# Nanobody variants against a Clupeocephala peptidylprolyl isomerase

The surface this nanobody covers is a hydrophobic pocket lined with aromatic side chains. It is bordered by a rim rich in charged residues and by a loop carrying histidine and proline. The target is a peptidylprolyl isomerase from Clupeocephala. All structures and binding outcomes here come from prediction, and none has been measured.

Target sequence: MGVEIETITPGDGRTFPKKGQTCVVHYVGSLTDGRKFDSSRDRDKPFRFKIGKQEVIRGWEEGVVQMSVGQRAKLTCSPDYAYGNKGHPGIIPPNATLIFDVELLGLE

Starting nanobody: QVQLQESGGGLVQAGGSLRLSCTTSGRTSRIYVISWFRQAPGEEREFVGAILWSGGSTDYADSVKGRFTISRDNAKNTFYLQMNSLKTEDTAVYYCAASRFYMALRSGDQDYWGQGTQVTVSS

A model of the two together, with the target as the first chain:
């Protein structure tokens, strides 16, 4: 239920996102069957968003705020922390659990 | 590589309606999201709504839910922002934007931006 965080690479353990800061990340998003639906790494371009401003799904809002700079983690987001019953037809099925490999590169 | 051109802006009385268009051209095969943002003078650019390139799924800012609708015309690679029940606070330059990230639905970090079209709502 919610978001589960499994560390792949530890961060600095000190520098955590604060509400309103811009998080700079690399990520790969997959369905539970392994199909990739989104990737900043394939584009070789970090993704930027303001934490605590509802710019991203709830699983990221609650998950990335717990990551320190330099950390790479697997975030497993339940449907209610992602796109819910609706999903995004054609890309994200209804009631999909989403798995993200997220690396917090920095804060701005 | 991707060109976005807004049209349909203008002057409208409060309570009225207006439809904006965003025409896409160029290398659009990797665009996943089309979004609308707006910016009033002296304010930060604000998310209005978004639609998947495929056309079926939309997301809206709370301030416009129930009044604004985004749709796609598949035949012309054109996306529309239908704005109903307009209020003076809807006055802004409206921008369409495109992203190669699904996570960018509400983010201000979009890959491509149009030039903007002015919408002015008079009381």
């Amino acid at each position: 239920m919610g978001v589960e965080i499994e560390t792949i690479t530890p961060g600095d353990g000190r520098t955590f996102p604060k509400k309103g800061q811009t998080c700079v990340v690399h990520y790969v998003g997959s369905l539970t069957d392994g199909r990739k639906f989104d990737s900043s790494r394939d584009r070789d371009k970090p993704f930027r968003f303001k934490i605590g401003k509802q710019e991203v799904i709830r699983g990221w809002e609650e998950g990335v705020v717990q990551m320190s700079v330099g950390q790479r983690a697997k975030l497993t987001c339940s449907p209610d922390y992602a796109y819910g019953n609706k999903g995004h037809p054609g890309i994200i099925p209804p009631n999909a659990t989403l798995i993200f490999d997220v690396e917090l590169l920095g804060l701005e | 590589q991707v060109q976005l051109q807004e049209s349909g802006g203008g002057l409208v009385q409060a309570g009225g309606s207006l439809r904006l268009s965003c025409t896409t051209s160029g290398r659009t095969s990797r665009i996943y999201v089309i979004s609308w943002f707006r910016q009033a003078p002296g304010e930060e650019r604000e998310f209005v709504g978004a639609i998947l390139w495929s056309g079926g799924s939309t997301d809206y800012a709370d301030s416009v839910k129930g009044r604004f609708t985004i749709s796609r015309d598949n035949a012309k690679n054109t996306f529309y922002l239908q704005m109903n029940s307009l209020k003076t606070e809807d006055t802004a330059v409206y921008y369409c934007a495109a992203s190669r990230f699904y996570m960018a639905l509400r983010s201000g970090d979009q890959d491509y931006w149009g030039q903007g079209t002015q919408v002015t709502v008079s009381s």

Numbering is sequential along each chain and follows no antibody scheme. Target residues are always labelled as such, and all others belong to the binder.

In the starting design, CDR3 lies across the pocket and rim, CDR2 meets target H88, and framework residue E44 forms a salt bridge with target K50. Each candidate is made from the best design so far, called the template, and compared with it.

## 1. Y32->R, T58->D and F101->N

Against the starting template, Y32->R, T58->D and F101->N together are predicted to make a better binder. In CDR1, Y32 only grazes the target, while R32 puts a positive charge near target R43. In CDR2, T58 has no stable contact, whereas D58 makes a backbone hydrogen bond with target K86. In CDR3, F101 rests against target Y27, S40, R43, K45 and F47, and N101 trades that packing for a hydrogen bond to target R43. No single mutation can take the credit, and all three enter the template.

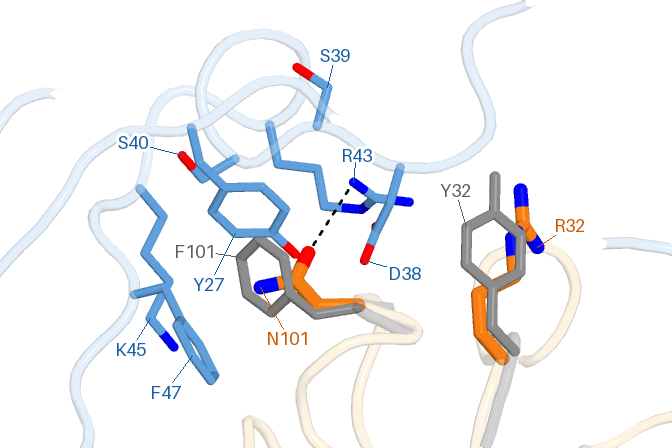
F101->N and Y32->R, with old side chains in gray, new ones in orange, and target residues including Y27, R43 and F47 in blue. In every panel, a dashed line is a polar contact in that particular model; the discussion ignores those that don't recur across predictions.

## 2. Y102->R

The predicted grip of the Y102->R candidate on the target loosens sharply. In the template, this CDR3 tyrosine lies against target F37, D38 and I91 and makes a backbone hydrogen bond to target D38. With arginine, the binder cannot be placed reliably. A charged side chain probably suits this partly nonpolar patch poorly, and Y102 stays.

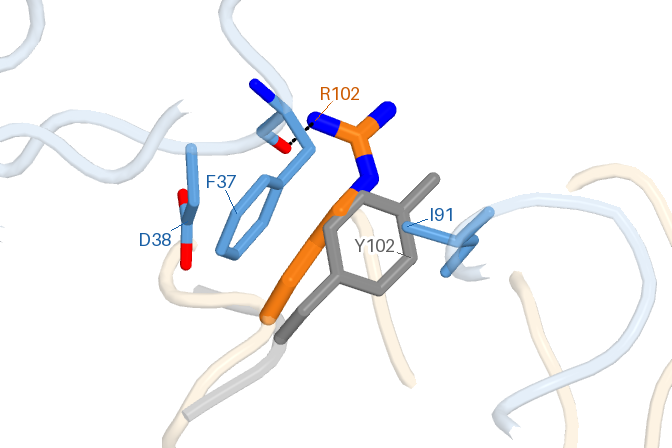
Y102->R beside target F37, D38 and I91.

## 3. R32->D

For R32->D, the prediction is reduced binding. The mutation removes a positive charge from beside target R43, but aspartate finds no lasting contact of its own. Meanwhile N101 loses its hydrogen bond to target R43 and settles against target F47. That indirect loss may outweigh any relief from repulsion. The template keeps R32.

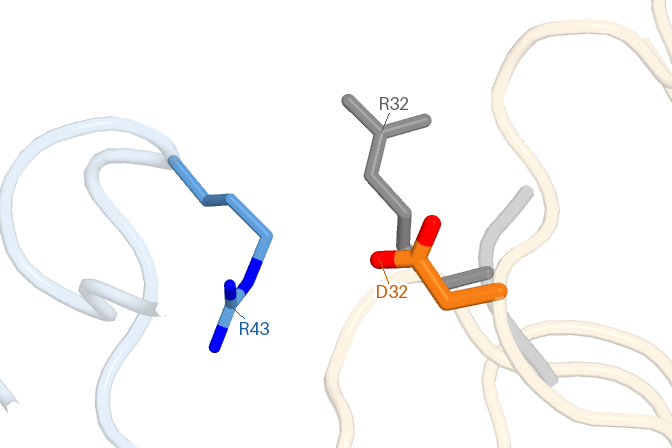
R32->D with target R43.

## 4. S57->A

Compared with the template, S57->A is predicted to give a poorer binder. The serine, in CDR2, hydrogen bonds to target H88. Alanine lacks the hydroxyl and only brushes target H88 and P89, so the missing bond is the likely cost. S57 is retained.

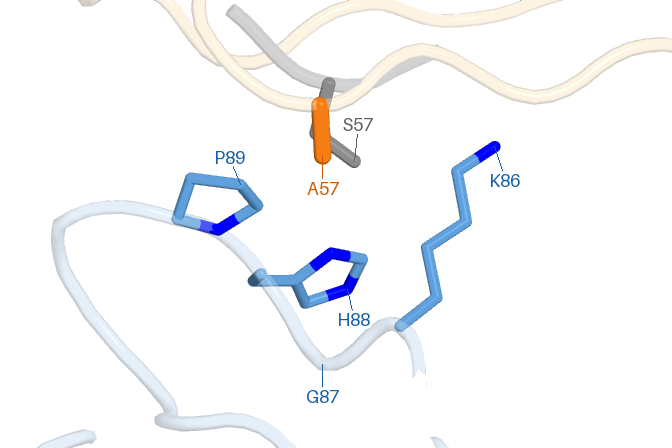
S57->A next to target K86, G87, H88 and P89.

## 5. S54->N

With S54->N, the modelled grip on the target tightens. S54, also in CDR2, makes no consistent contact, but the longer asparagine hydrogen bonds to the backbone of target P89. Elsewhere, N101 gains a hydrogen bond to target Y27, and R32 no longer sits close to target R43. The amide's extra reach plausibly helps secure the target's loop, although the other shifts may contribute. N54 joins the template.

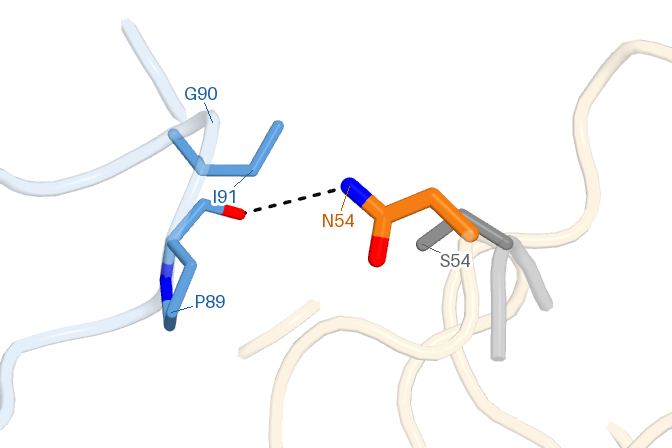
S54->N alongside target P89, G90 and I91.

## 6. G108->N

The computed call on G108->N is that it reduces binding. Glycine and asparagine alike only skim target E55 from this CDR3 position. Farther away, N54 loses its bond to the backbone of target P89, while N101 gains one to the backbone of target S39. The local contacts do not explain the result, though CDR3 may need glycine's backbone freedom. G108 stays.

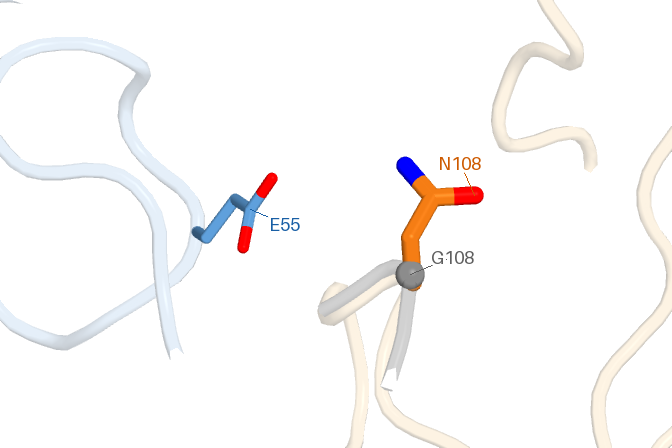
G108->N near target E55.

## 7. M103->W

Against the template, M103->W is predicted to leave a far poorer binder. M103 extends from CDR3 into the pocket formed by target Y27, F47, V56, I57, W60 and F100, and it makes a backbone hydrogen bond to target D38. The tryptophan candidate has no dependable bound model. Its rigid double ring is probably too bulky for a space that flexible methionine fits. The mutation is dropped.

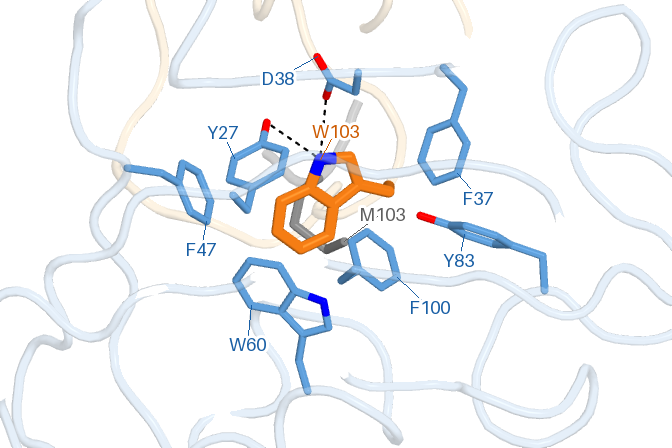
M103->W among target residues including Y27, F47, W60 and F100.

## 8. N101->L

The N101->L candidate is expected to hold the target more tightly. Asparagine hydrogen bonds to target Y27, D38 and R43, whereas leucine packs against all of these as well as target S39, S40 and F47. D109 also gains a salt bridge with target R43, and R100 is no longer near the like charge of target K45, although Y102 loses its packing against target F37.

Broad packing seems to be worth more here than hydrogen bonds, perhaps because a polar amide must shed water to form them. L101 is carried forward.

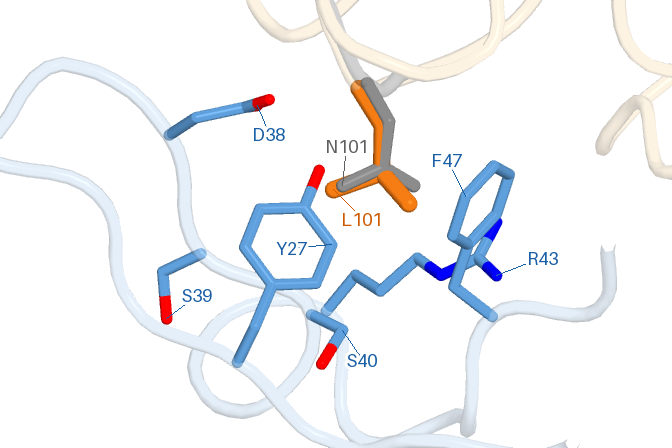
N101->L with target Y27, D38, S39, S40, R43 and F47.

## 9. G56->A, L101->F and Y102->D

For G56->A, L101->F and Y102->D together, the prediction is greatly reduced binding. In the template, G56 of CDR2 lightly touches target P89, L101 packs at the pocket's edge, and Y102 rests on target D38 and I91. No trustworthy complex emerges for the candidate. Placing aspartate beside target D38 could cause repulsion, but the mutations' effects cannot be separated. None is kept.

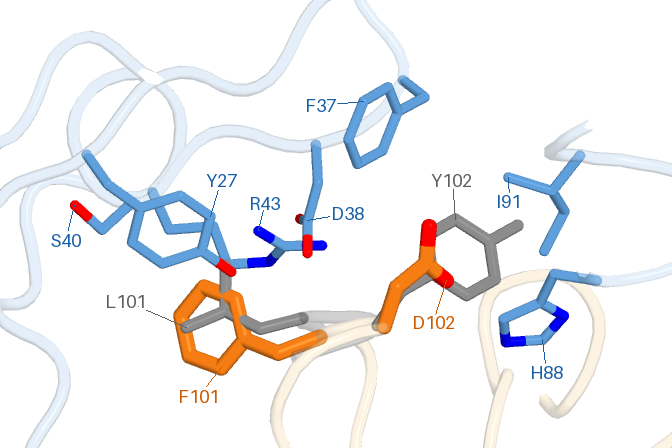
L101->F and Y102->D amid target residues including Y27, D38, R43 and I91.

## 10. R100->H

Relative to the template, R100->H is predicted to leave binding about the same. R100, in CDR3, leans on target R43 despite their matching charges. Histidine makes only glancing contact with target D38, and Y102 regains its packing against target F37. Lost packing and reduced repulsion may roughly cancel. The template is unchanged.

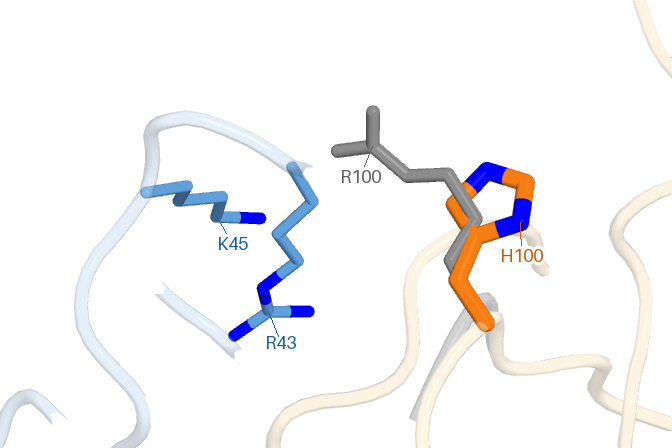
R100->H beside target R43 and K45.

## 11. M103->I

The modelled grip of the M103->I candidate loosens. Isoleucine touches the same pocket residues as methionine and preserves the backbone bond to target D38, so the contacts at this position do not account for the drop. Elsewhere, S57 loses its hydrogen bond to target H88. A shorter, branched side chain might seat the binder differently. M103 remains.

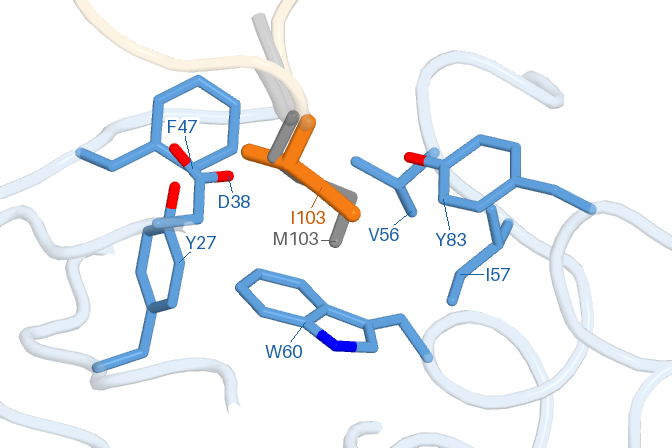
M103->I surrounded by target residues including Y27, F47, V56, I57 and W60.

## 12. Y102->L

The predicted call on Y102->L is no appreciable change in binding. Leucine keeps the backbone bond to target D38, but packs against target F37, Y83, H88 and I92 in place of target D38 and I91. R32 and L52 take up contact with target I91, and R32 also hydrogen bonds to the backbone of target F37. This suggests that a hydrophobic side chain can serve here without being aromatic. The template keeps Y102.

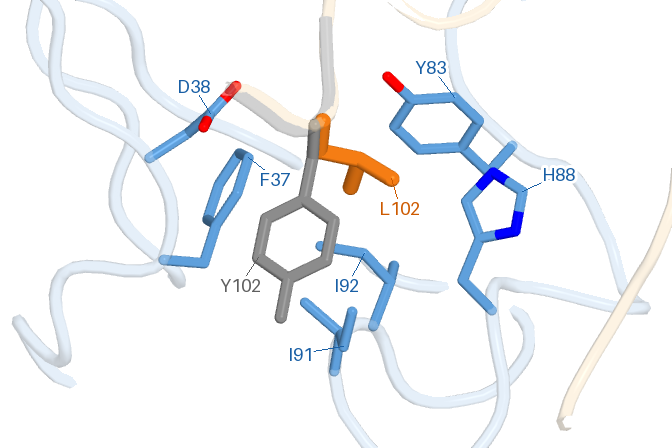
Y102->L with target F37, D38, Y83, H88, I91 and I92.

## 13. G56->F, L101->Q and Y102->D

Against the template, G56->F, L101->Q and Y102->D are predicted to make a much poorer binder. They add bulk where glycine skims target P89, make the well-packed position 101 polar, and replace the tyrosine beside target D38 with an acid. The bound arrangement is too uncertain to show new contacts. Candidate 9 shares Y102->D, which casts suspicion on that mutation without isolating it. The template stands.

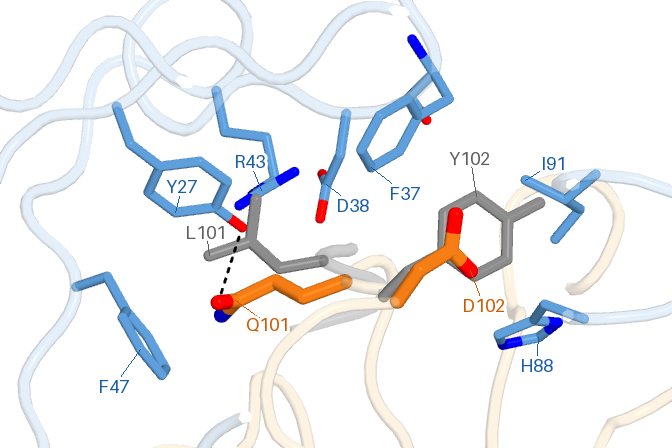
L101->Q and Y102->D near target residues including F37, D38, R43 and F47.

## 14. R106->E

With R106->E, the computed hold on the target weakens greatly. R106, in CDR3, lies against target E55, and the glutamate candidate yields no reliable placement. The mutation would put one negative charge beside another, so repulsion is a reasonable inference. R106 is retained.

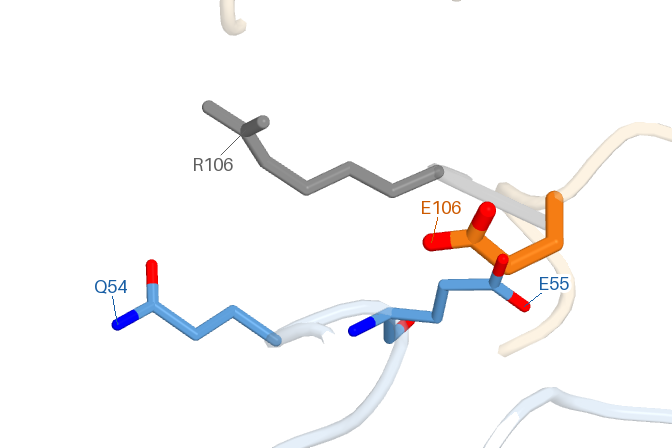
R106->E, laid onto the template's pose, beside target Q54 and E55.

## 15. R100->E

For R100->E, the prediction is essentially unchanged binding. Glutamate could in principle pair with target R43, against which the arginine packs, yet it only grazes target D38 and R43. Y102 gains packing against target F37 and H88, while S57 loses its bond to target H88 and D109 its salt bridge with target R43. An opposite charge nearby does not guarantee an ion pair. R100 stays.

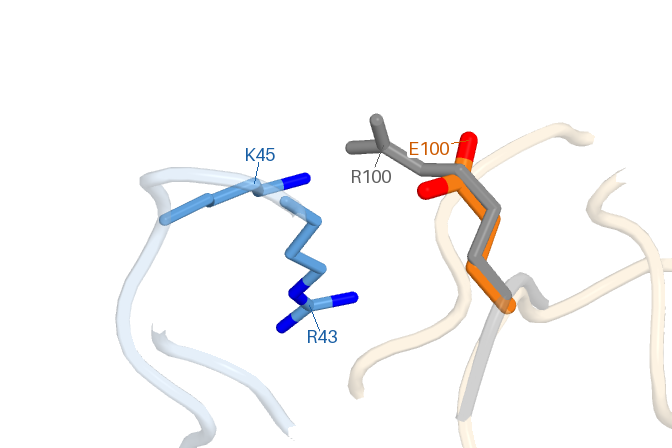
R100->E next to target R43 and K45.

## 16. N54->S, D109->N and Q110->Y

Compared with the template, N54->S, D109->N and Q110->Y are predicted to give a far poorer binder. Serine gives up the bond to the backbone of target P89. In CDR3, D109 forms salt bridges with target R43 and K45, packs against target R48 and bonds to its backbone, while neutral N109 merely rests on target F47. Q110 hardly touches target K45, and Y110 finds no stable partner.

E44 also loses its salt bridge with target K50, and S107 its contacts with target F47 and R48, though Y102 regains target F37. Undoing the mutation of candidate 5 probably costs something, and the missing negative charge may loosen the basic rim, but their shares are unknown. None of these mutations is adopted.

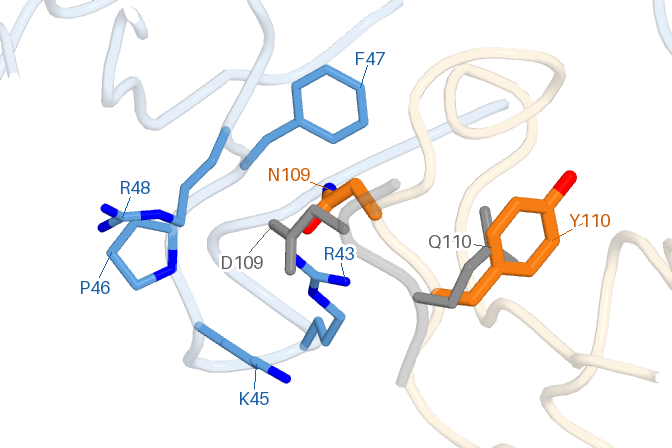
D109->N and Q110->Y along target R43, K45, P46, F47 and R48.

## 17. R100->Q

The predicted grip of the R100->Q candidate neither tightens nor loosens appreciably. Glutamine keeps arginine's packing against target R43 without the like charge, but D109 loses its salbridge to that residue. Together with the histidine and glutamate results, this suggests that the side chain at position 100 matters little. The template remains as it is.

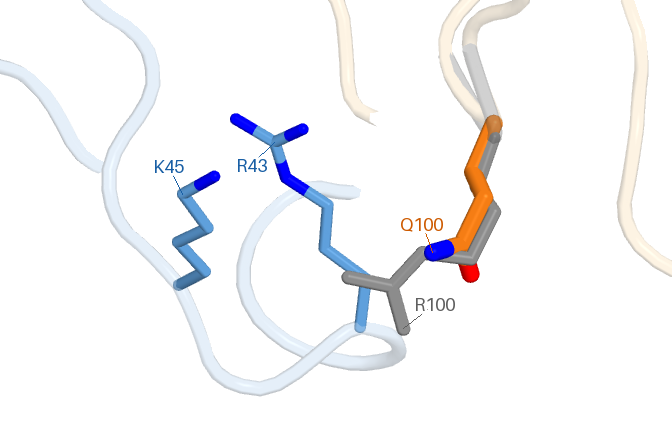
R100->Q with target R43 and K45.

## 18. A104->F

The computed call on A104->F is weaker binding. This CDR3 alanine touches target F47, while phenylalanine reaches target Y27, F47, V56 and W60 and adds a backbone hydrogen bond with target Y83. Its neighbours shift in turn. Y102 gains a backbone bond with target H88 and M103 meets target Y83, but M103 loses target F47 and V56, and L101 loses target S40. The ring appears to compete with methionine for the pocket, and A104 stays.

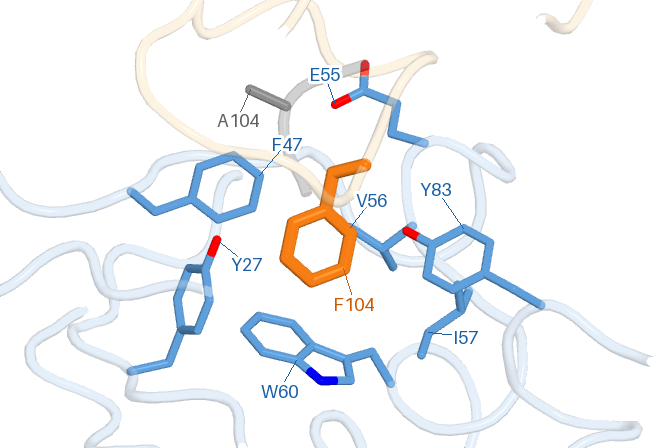
A104->F among target residues including Y27, F47, V56, W60 and Y83.

## The best design and what the predictions favor

Candidate 8 ranks best overall, carrying Y32->R, S54->N, T58->D and F101->L relative to the start. It is predicted to bind far better than the starting nanobody, and its interface is modelled with confidence.

Final sequence: QVQLQESGGGLVQAGGSLRLSCTTSGRTSRIRVISWFRQAPGEEREFVGAILWNGGSDDYADSVKGRFTISRDNAKNTFYLQMNSLKTEDTAVYYCAASRLYMALRSGDQDYWGQGTQVTVSS

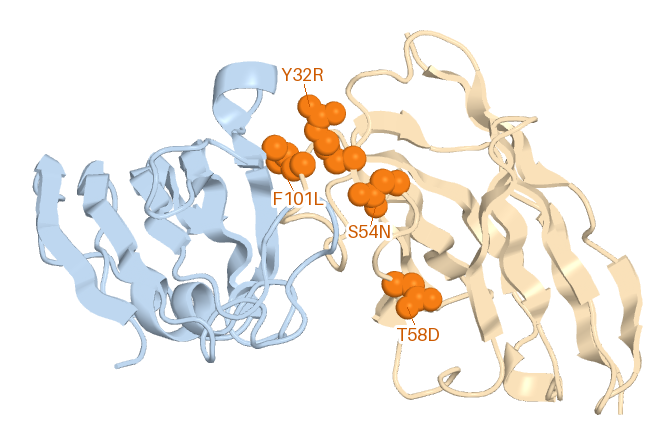
The whole final complex, with the target in pale blue, the binder in pale orange, and side chains that differ from the start as orange spheres.

The predictions favor a hydrophobic CDR3 core shaped to the pocket. Position 103 does best with flexible methionine, alongside a small alanine at 104. Leucine outperforms asparagine at 101, and either tyrosine or leucine serves at 102.

Around that core, they favor polar side chains that reach a partner: N54 to the backbone of target P89, and S57 to target H88. Arginine is preferred to glutamate at 106, beside target E55. Acidic E44, D109 and D111 complement the basic rim of target R43, K45 and K50, although none is tested alone. Position 100 tolerates positive, neutral and negative side chains.

The changes to avoid, by these predictions, are a bulky ring at 103 or 104, isoleucine at 103, an acid at 32 or 106, removal of the hydroxyl at 57, and asparagine in place of G108. Charge at 102 is also disfavored, clearly for arginine and probably for aspartate.